Client: Which surface of the target does this minibinder cover?

Consultant: It lies across a sheet of short strands, rich in serine and threonine, on a DUF3060 domain-containing protein from Mycobacterium. The binder's second and fourth helices face the sheet, and its first strand runs along the edge.

Client: Here is the target sequence: MPDAGTLQLSGAGTTKTLPCHAGYLSVSGKNNTITLTGHCTSVTVSGNDNRVAVDSTDALSASGAGNVVVYHWGSPKIVSAGTANVVRQG

And this is the 93-residue starting binder: NNNGGGGNTTTLSAKEIAALKKAMEAYTDDIIAEGVDKKDVDLDENMIIHVVAILAASDDSITSATALLNAIKKKKEFTKRLIIELIREKKAA

The predicted pose of the binder on its target:
């Protein structure tokens, strides 16, 4: 994994797809739809009504309100807080 | 209040988030001394959750709010550098 780093994604109503490259990714803001391909080291979602999908990750967390986070494979360590956030395998 | 299971979810209450925030705020002066502008030291909920998720990923023994709080206090250099890195990435975005 050549690009292990930290990346923060924020905005309002954005849609992005990007590879993790074993990185530490944070999604915030409102109504963002983010697709993370490959394996992340950590995915953190906060803000409001964000929709995040990741192929796999070692750690996954959600806070804020109304966020939906889906991981496709693996058994991530999940840290959850806030209100009406959903973290599930899908 | 043990939550069993292999893949474990740690759920943090608002009170636990506030305690974690307070523990991270102890690094503010050190972070400013490293050259970070005081106005950029903003420990909002996103920053707090991001730091604790990385801490939890770094050490499988960190499986509870209490363990996270202890890790923030014990792993001082790691925690400080992590906060600085996250602030820099937020500013660059």
């Amino acid at each position: 994994m050549p690009d292990a780093g930290t990346l923060q994604l924020s905005g309002a109503g954005t849609t992005k797809t990007l590879p993790c490259h074993a990185g530490y990714l944070s999604v915030s803001g409102k109504n963002n739809t983010i697709t993370l391909t490959g394996h992340c080291t950590s995915v953190t979602v906060s803000g409001n009504d964000n929709r995040v999908a990741v192929d796999s990750t070692d750690a996954l967390s959600a806070s804020g309100a109304g966020n939906v986070v889906v991981y496709h494979w693996g058994s991530p360590k999940i840290v959850s807080a806030g209100t009406a956030n959903v973290v599930r395998q899908g | 209040n043990n939550n069993g299971g292999g893949g474990n979810t740690t759920t943090l209450s608002a009170k636990e988030i506030a305690a974690l925030k307070k523990a991270m705020e102890a690094y503010t002066d050190d972070i400013i001394a490293e050259g970070v502008d005081k106005k950029d030291v903003d420990l909002d909920e996103n920053m707090i959750i991001h730091v604790v998720a990385i801490l939890a990923a770094s050490d499988d023994s960190i499986t509870s709010a209490t363990a996270l709080l202890n890790a923030i206090k014990k792993k001082k250099e790691f925690t400080k550098r992590l906060i600085i890195e996250l602030i820099r990435e937020k500013k660059a975005a």

Consultant: All structures and outcomes here are computed predictions, with no experimental check. Each variant is built on and compared with the baseline, the best design up to that point. Mutations always refer to the binder.

Client: What does T10I do in the first strand?

Consultant: It is predicted to strengthen binding, and it enters the baseline. Threonine and isoleucine make the same backbone hydrogen bonds with target Ile78 and Ser80, so the contacts don't explain the gain. Isoleucine may suit the site because it keeps a branched, strand-friendly shape while adding nonpolar surface.

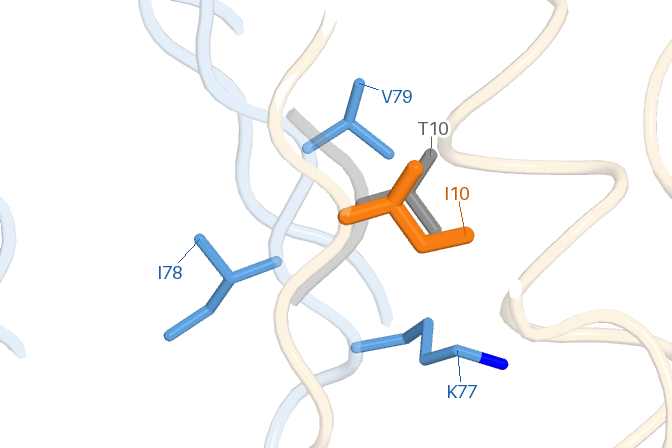
T10I beside target Lys77, Ile78 and Val79, with the old side chain gray, the new one orange and target residues blue. Here and below, any dashes link polar atoms that lie close in one sampled model; a bond that most other predictions lack is treated as absent in the text.

Client: How about E45Y, in the second helix?

Consultant: That variant underperforms in silico, so Glu45 stays. Tyrosine rests against target Ser63 as glutamate does and adds a hydrogen bond to the backbone of target Gly82. Elsewhere, binder His50 gains a hydrogen bond to target Thr44, while binder Ala57 loses touch with target Asp58. Extra hydrogen bonds don't guarantee a better design.

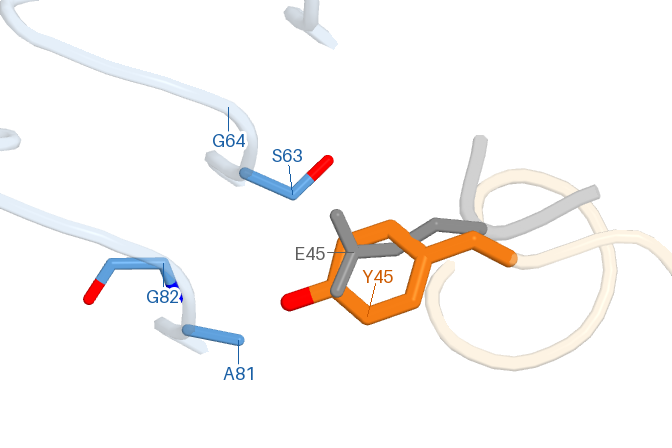
E45Y with target Ser63, Gly64, Ala81 and Gly82.

Client: And G6S, in the N-terminal loop?

Consultant: Predicted binding is unchanged. Glycine only grazes target Tyr71, Ser75 and Gln89, and serine finds no lasting partner. The position seems peripheral, and the baseline keeps Gly6.

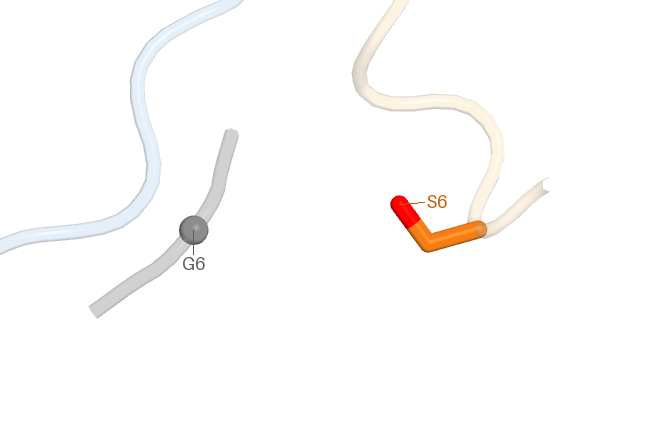
G6S, with the old binder overlaid on the new pose and no target residue near enough to draw.

Client: What happens with A57M in the second helix?

Consultant: It is predicted to be neutral and isn't carried forward. Alanine already meets target Asp58 and Ala59, and methionine extends that to target Thr41. Binder Ile49 also picks up target Ser80, but binder Ala56 loses its backbone hydrogen bond to target Lys77. The gains and the loss may cancel.

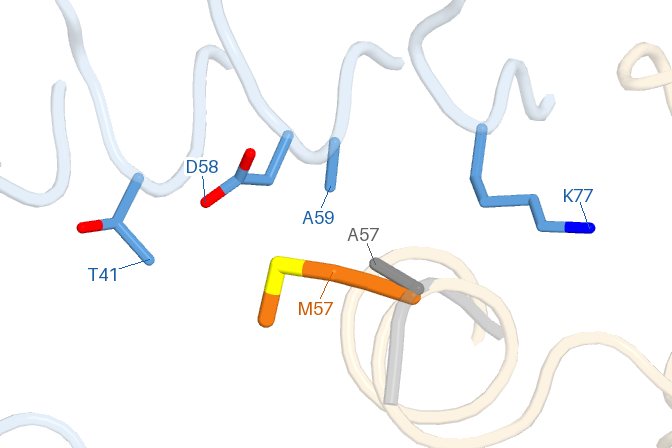
A57M among target Thr41, Asp58, Ala59 and Lys77.

Client: In the fourth helix, how does E89A fare?

Consultant: Predicted binding is improved, and Ala89 joins Ile10 in the baseline. Both side chains sit against target Thr6. My inference is that alanine, which favors helices, makes this contact without drawing a charged group partly out of water.

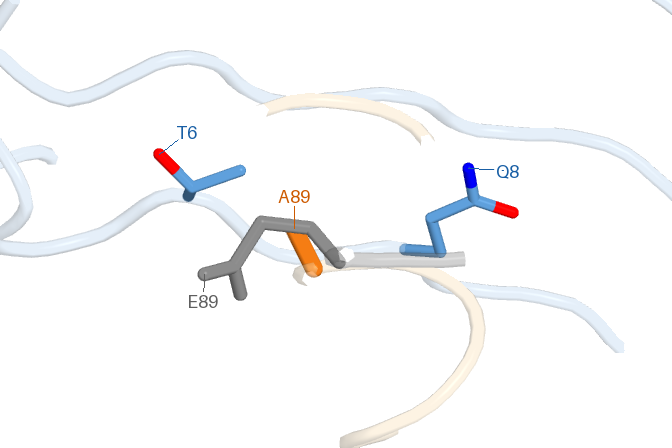
E89A next to target Thr6 and Gln8.

Client: Back in the first strand, what about L12S?

Consultant: It is predicted to weaken binding, so Leu12 remains. The backbone pairing with target Ser80 survives, but small, polar serine loses leucine's hydrophobic contact with target Val79. A new contact between binder Ile17 and target Ala81 apparently doesn't compensate. The side chain seems to matter here alongside the backbone.

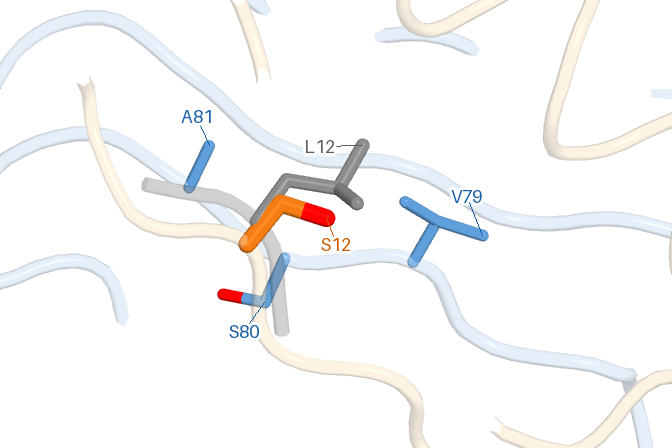
L12S alongside target Val79, Ser80 and Ala81.

Client: What comes of I49M, in the second helix?

Consultant: It outperforms the baseline in silico by a wide margin and is carried forward. Isoleucine touches target Ser61, whereas methionine spreads across target Ser61, Ser63, Val79 and Ser80. Its longer, unbranched side chain can probably settle over the low serines and reach the same valine that binder Leu12 covers, linking the helix and strand contacts.

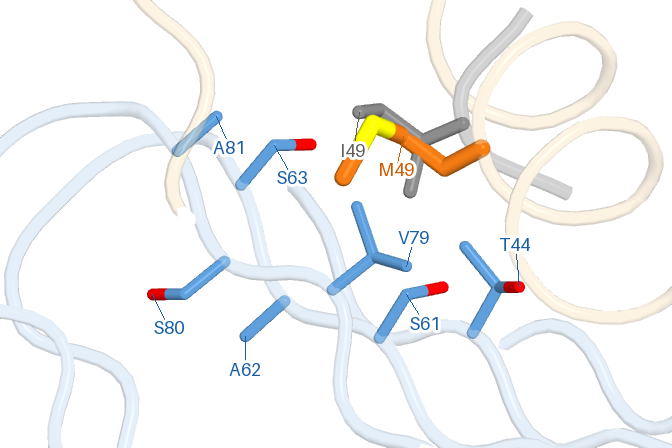
I49M with nearby target residues, including Ser61, Ser63, Val79 and Ser80.

Client: And L86A, in the fourth helix?

Consultant: The variant performs about like the baseline in silico, and Leu86 stays. Alanine gives up leucine's contact with target Tyr24, and binder His50 loses a hydrogen bond to target Ser42. Neither interaction appears essential in this setting.

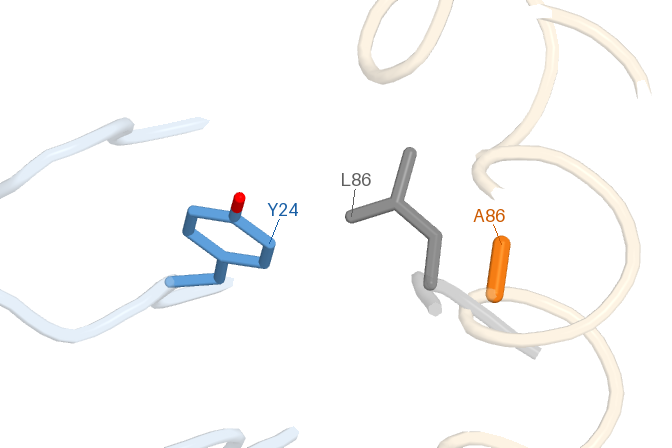
L86A near target Tyr24.

Client: How does H50A in the second helix compare?

Consultant: Predicted binding is essentially unchanged, so the baseline retains His50. Histidine lies against target Tyr24, Ser42, Val43 and Thr44 and hydrogen-bonds to target Ser26 and Ser42. Alanine keeps only the Thr44 contact. Perhaps histidine's bonds just repay the cost of burying its polar ring. A well-connected residue can still be replaceable.

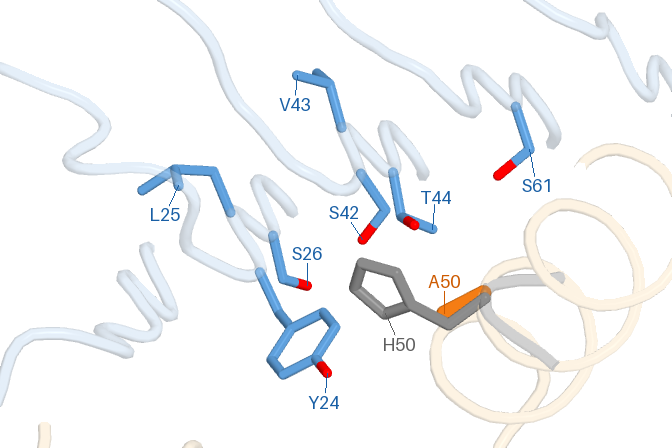
H50A over the target sheet, including Tyr24, Ser26, Ser42 and Thr44.

Client: Further along that helix, what does A56D do?

Consultant: It is predicted to be strongly deleterious and is dropped. Alanine fits against target Lys77, and aspartate touches both that lysine and target Val79. An acid near lysine might look attractive, but no salt bridge appears. The likely problem is a charge pressed against nonpolar valine in a confined space.

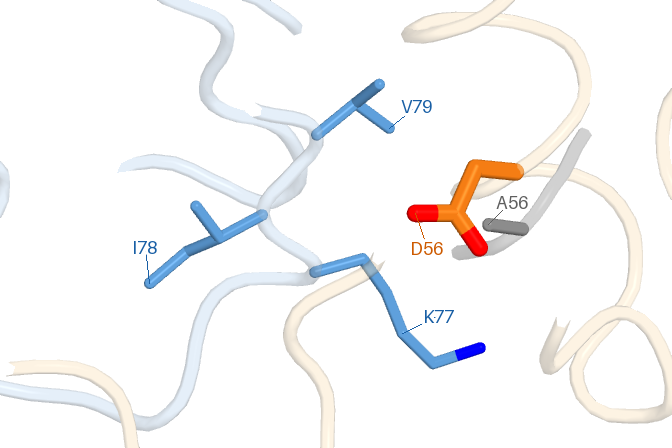
A56D facing target Lys77, Ile78 and Val79.

Client: What about K90Y, in the fourth helix?

Consultant: This mutation is predicted to be neutral, and Lys90 stays. Lysine leans on target Gln8. Tyrosine keeps that contact, reaches target Thr6 and hydrogen-bonds to target Ser26. Those polar groups may be about as well satisfied by water, leaving little net benefit.

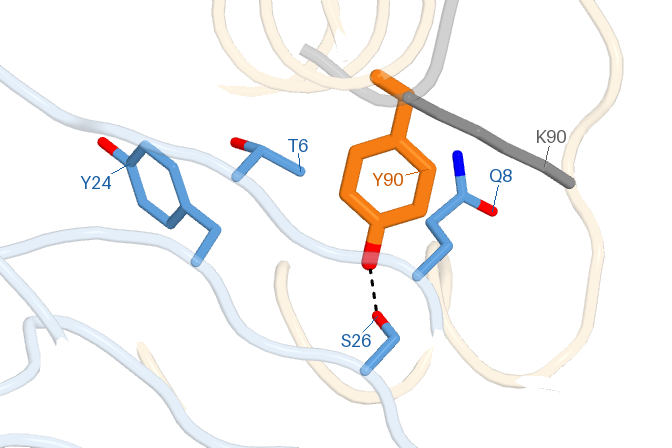
K90Y with target Thr6, Gln8, Tyr24 and Ser26.

Client: And N8F, in the loop just before the first strand?

Consultant: Predicted binding is reduced, so Asn8 is retained. Both residues touch target Lys77 and pair with the backbone of target Ile78. Farther away, binder Ile54 loses target Ser42 while binder Arg81 meets target Met1. That hints at a shift in how the binder sits, but the local contacts give no clear cause.

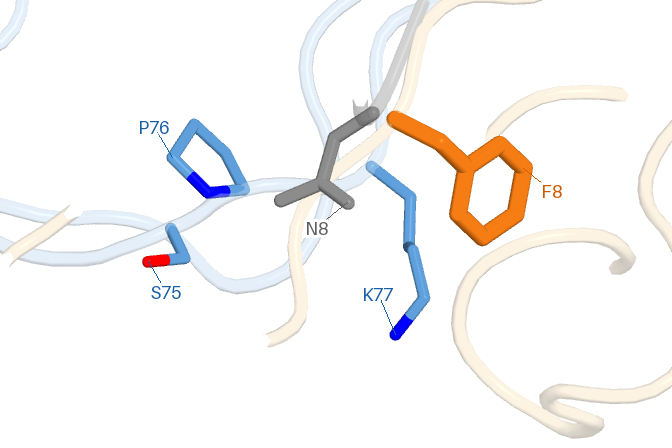
N8F beside target Ser75, Pro76 and Lys77.

Client: How does A56E fare in the second helix?

Consultant: It is predicted to diminish binding sharply, and Ala56 stays. Like aspartate, glutamate adds target Val79 to alanine's contact with target Lys77. Glutamate is comfortable in helices, so poor helix formation is unlikely to explain both results. Added bulk, buried charge or both are more plausible, and these variants can't separate them.

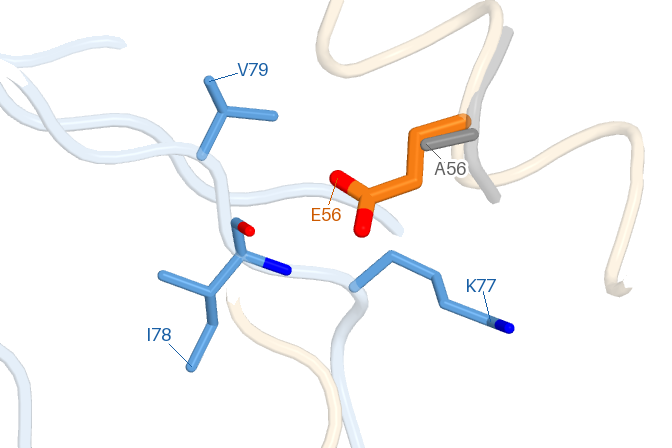
A56E facing target Lys77, Ile78 and Val79.

Client: What about E45N/L86E, which changes the second and fourth helices together?

Consultant: The pair underperforms badly in silico, and neither mutation is kept. Asn45 loses glutamate's contact with target Ser63, while Glu86 leaves target Tyr24 and only brushes target Gln8. Binder Asn46 also loses its hydrogen bond to target Ser46. Since L86A gives up the Tyr24 contact without a penalty, that loss alone is an unlikely explanation. The new charge could be unwelcome, but neither mutation can be singled out.

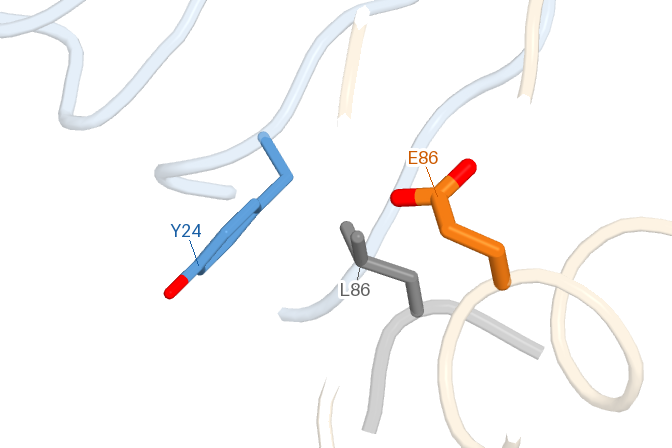
L86E, from the E45N/L86E variant, near target Tyr24.

Client: What is the effect of N46F, in the second helix?

Consultant: Predicted binding stays about level, and the binder keeps Asn46. Asparagine hydrogen-bonds to target Ser26 and Ser46 and touches target Thr44. Phenylalanine can't form those bonds, but its ring covers target Gln8, Ser26, Ser28, Thr44 and Ser46. Broad packing seems a fair trade for polar bonds on this patch.

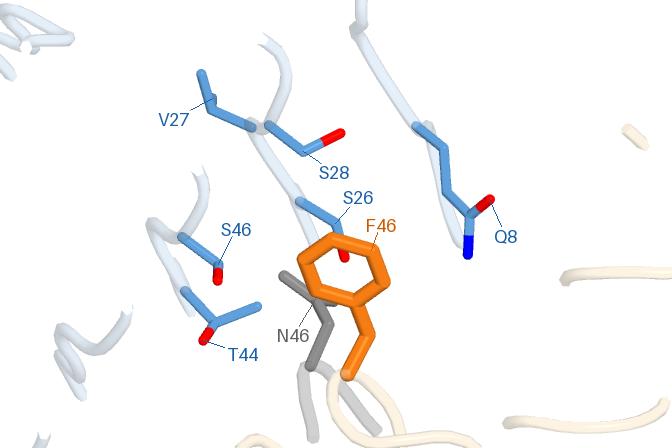
N46F over target Gln8, Ser26, Val27, Ser28, Thr44 and Ser46.

Client: And I54Y, in the same helix?

Consultant: It is predicted to weaken binding greatly, so Ile54 remains. Isoleucine nestles against target Tyr24 and Ser42. Tyrosine still meets Tyr24, even hydrogen-bonding to it, but exchanges Ser42 for target Met1. The large, rigid ring probably fits poorly where the helix meets the sheet.

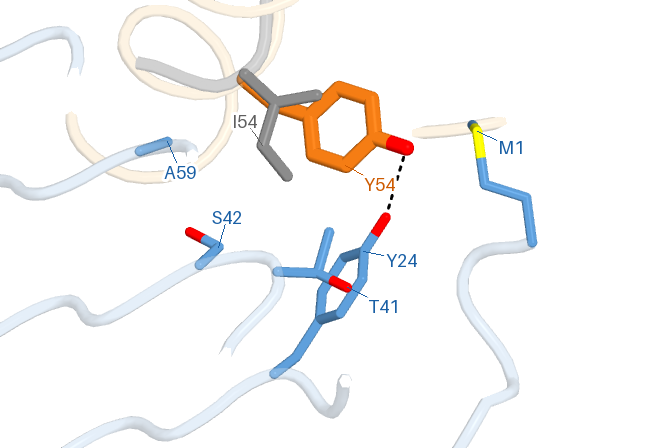
I54Y among target Met1, Tyr24, Thr41, Ser42 and Ala59.

Client: What does E85R/A93S do, in the fourth helix and the tail beyond it?

Consultant: Together they are predicted to boost binding, and both enter the baseline. Arg85 keeps glutamate's contact with target Tyr24 and adds a hydrogen bond to target Thr6. Ser93 settles against target Gln8, where alanine only skims that residue and Thr6. Binder Asn46 also gains a hydrogen bond to the backbone of target Val27, and binder Leu82 meets target Tyr24. Arginine's reach and hydrogen-bond donors plausibly suit this polar patch, but neither mutation appears alone, so the credit belongs to the pair.

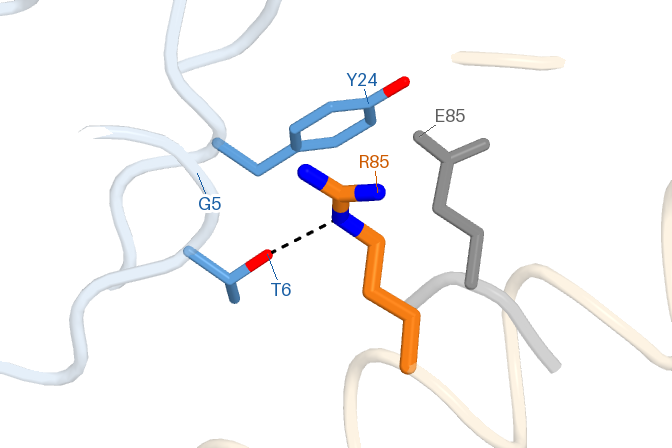
E85R, from the E85R/A93S variant, with target Gly5, Thr6 and Tyr24.

Client: Which design is best overall?

Consultant: The one carrying T10I/I49M/E85R/E89A/A93S. It far outperforms the start in silico, and its interface is predicted with confidence.

Its sequence is: NNNGGGGNTITLSAKEIAALKKAMEAYTDDIIAEGVDKKDVDLDENMIMHVVAILAASDDSITSATALLNAIKKKKEFTKRLIIRLIRAKKAS

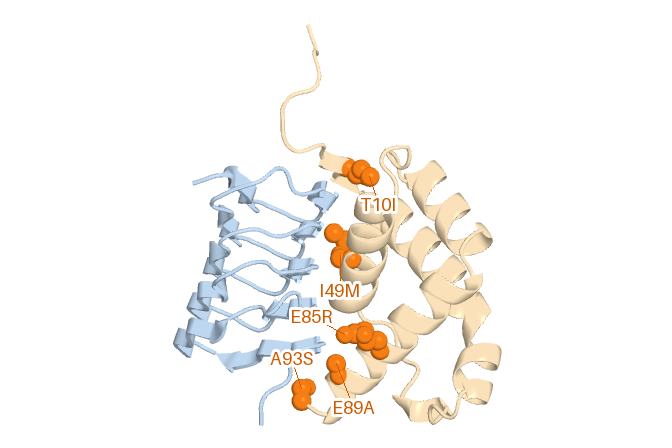
The whole final complex, with the target pale blue, the binder pale orange and the side chains that differ from the start as orange spheres.

Client: So what does this target want from a binder?

Consultant: The predictions favor backbone pairing from binder positions 8, 10 and 12 to target Ile78 and Ser80, with isoleucine at 10 and a hydrophobic leucine at 12 against target Val79. In the second helix, they favor flexible, nonpolar methionine at 49, which gives the largest predicted gain, along with aliphatic isoleucine at 54 and tiny alanine at 56. Around target Thr6, Gln8 and Tyr24, they favor alanine at binder position 89 and the combination of Arg85 with Ser93.

Binder positions 6, 46, 50, 57 and 90 each tolerate the replacement tried, and 86 tolerates alanine. The predictions argue most strongly against acids at 56, tyrosine at 54 and the E45N/L86E pair, and also against serine at 12, phenylalanine at 8 and tyrosine at 45. No added aromatic ring improves predicted binding, so on this surface a side chain's fit appears to matter more than its size or how many neighbors it touches.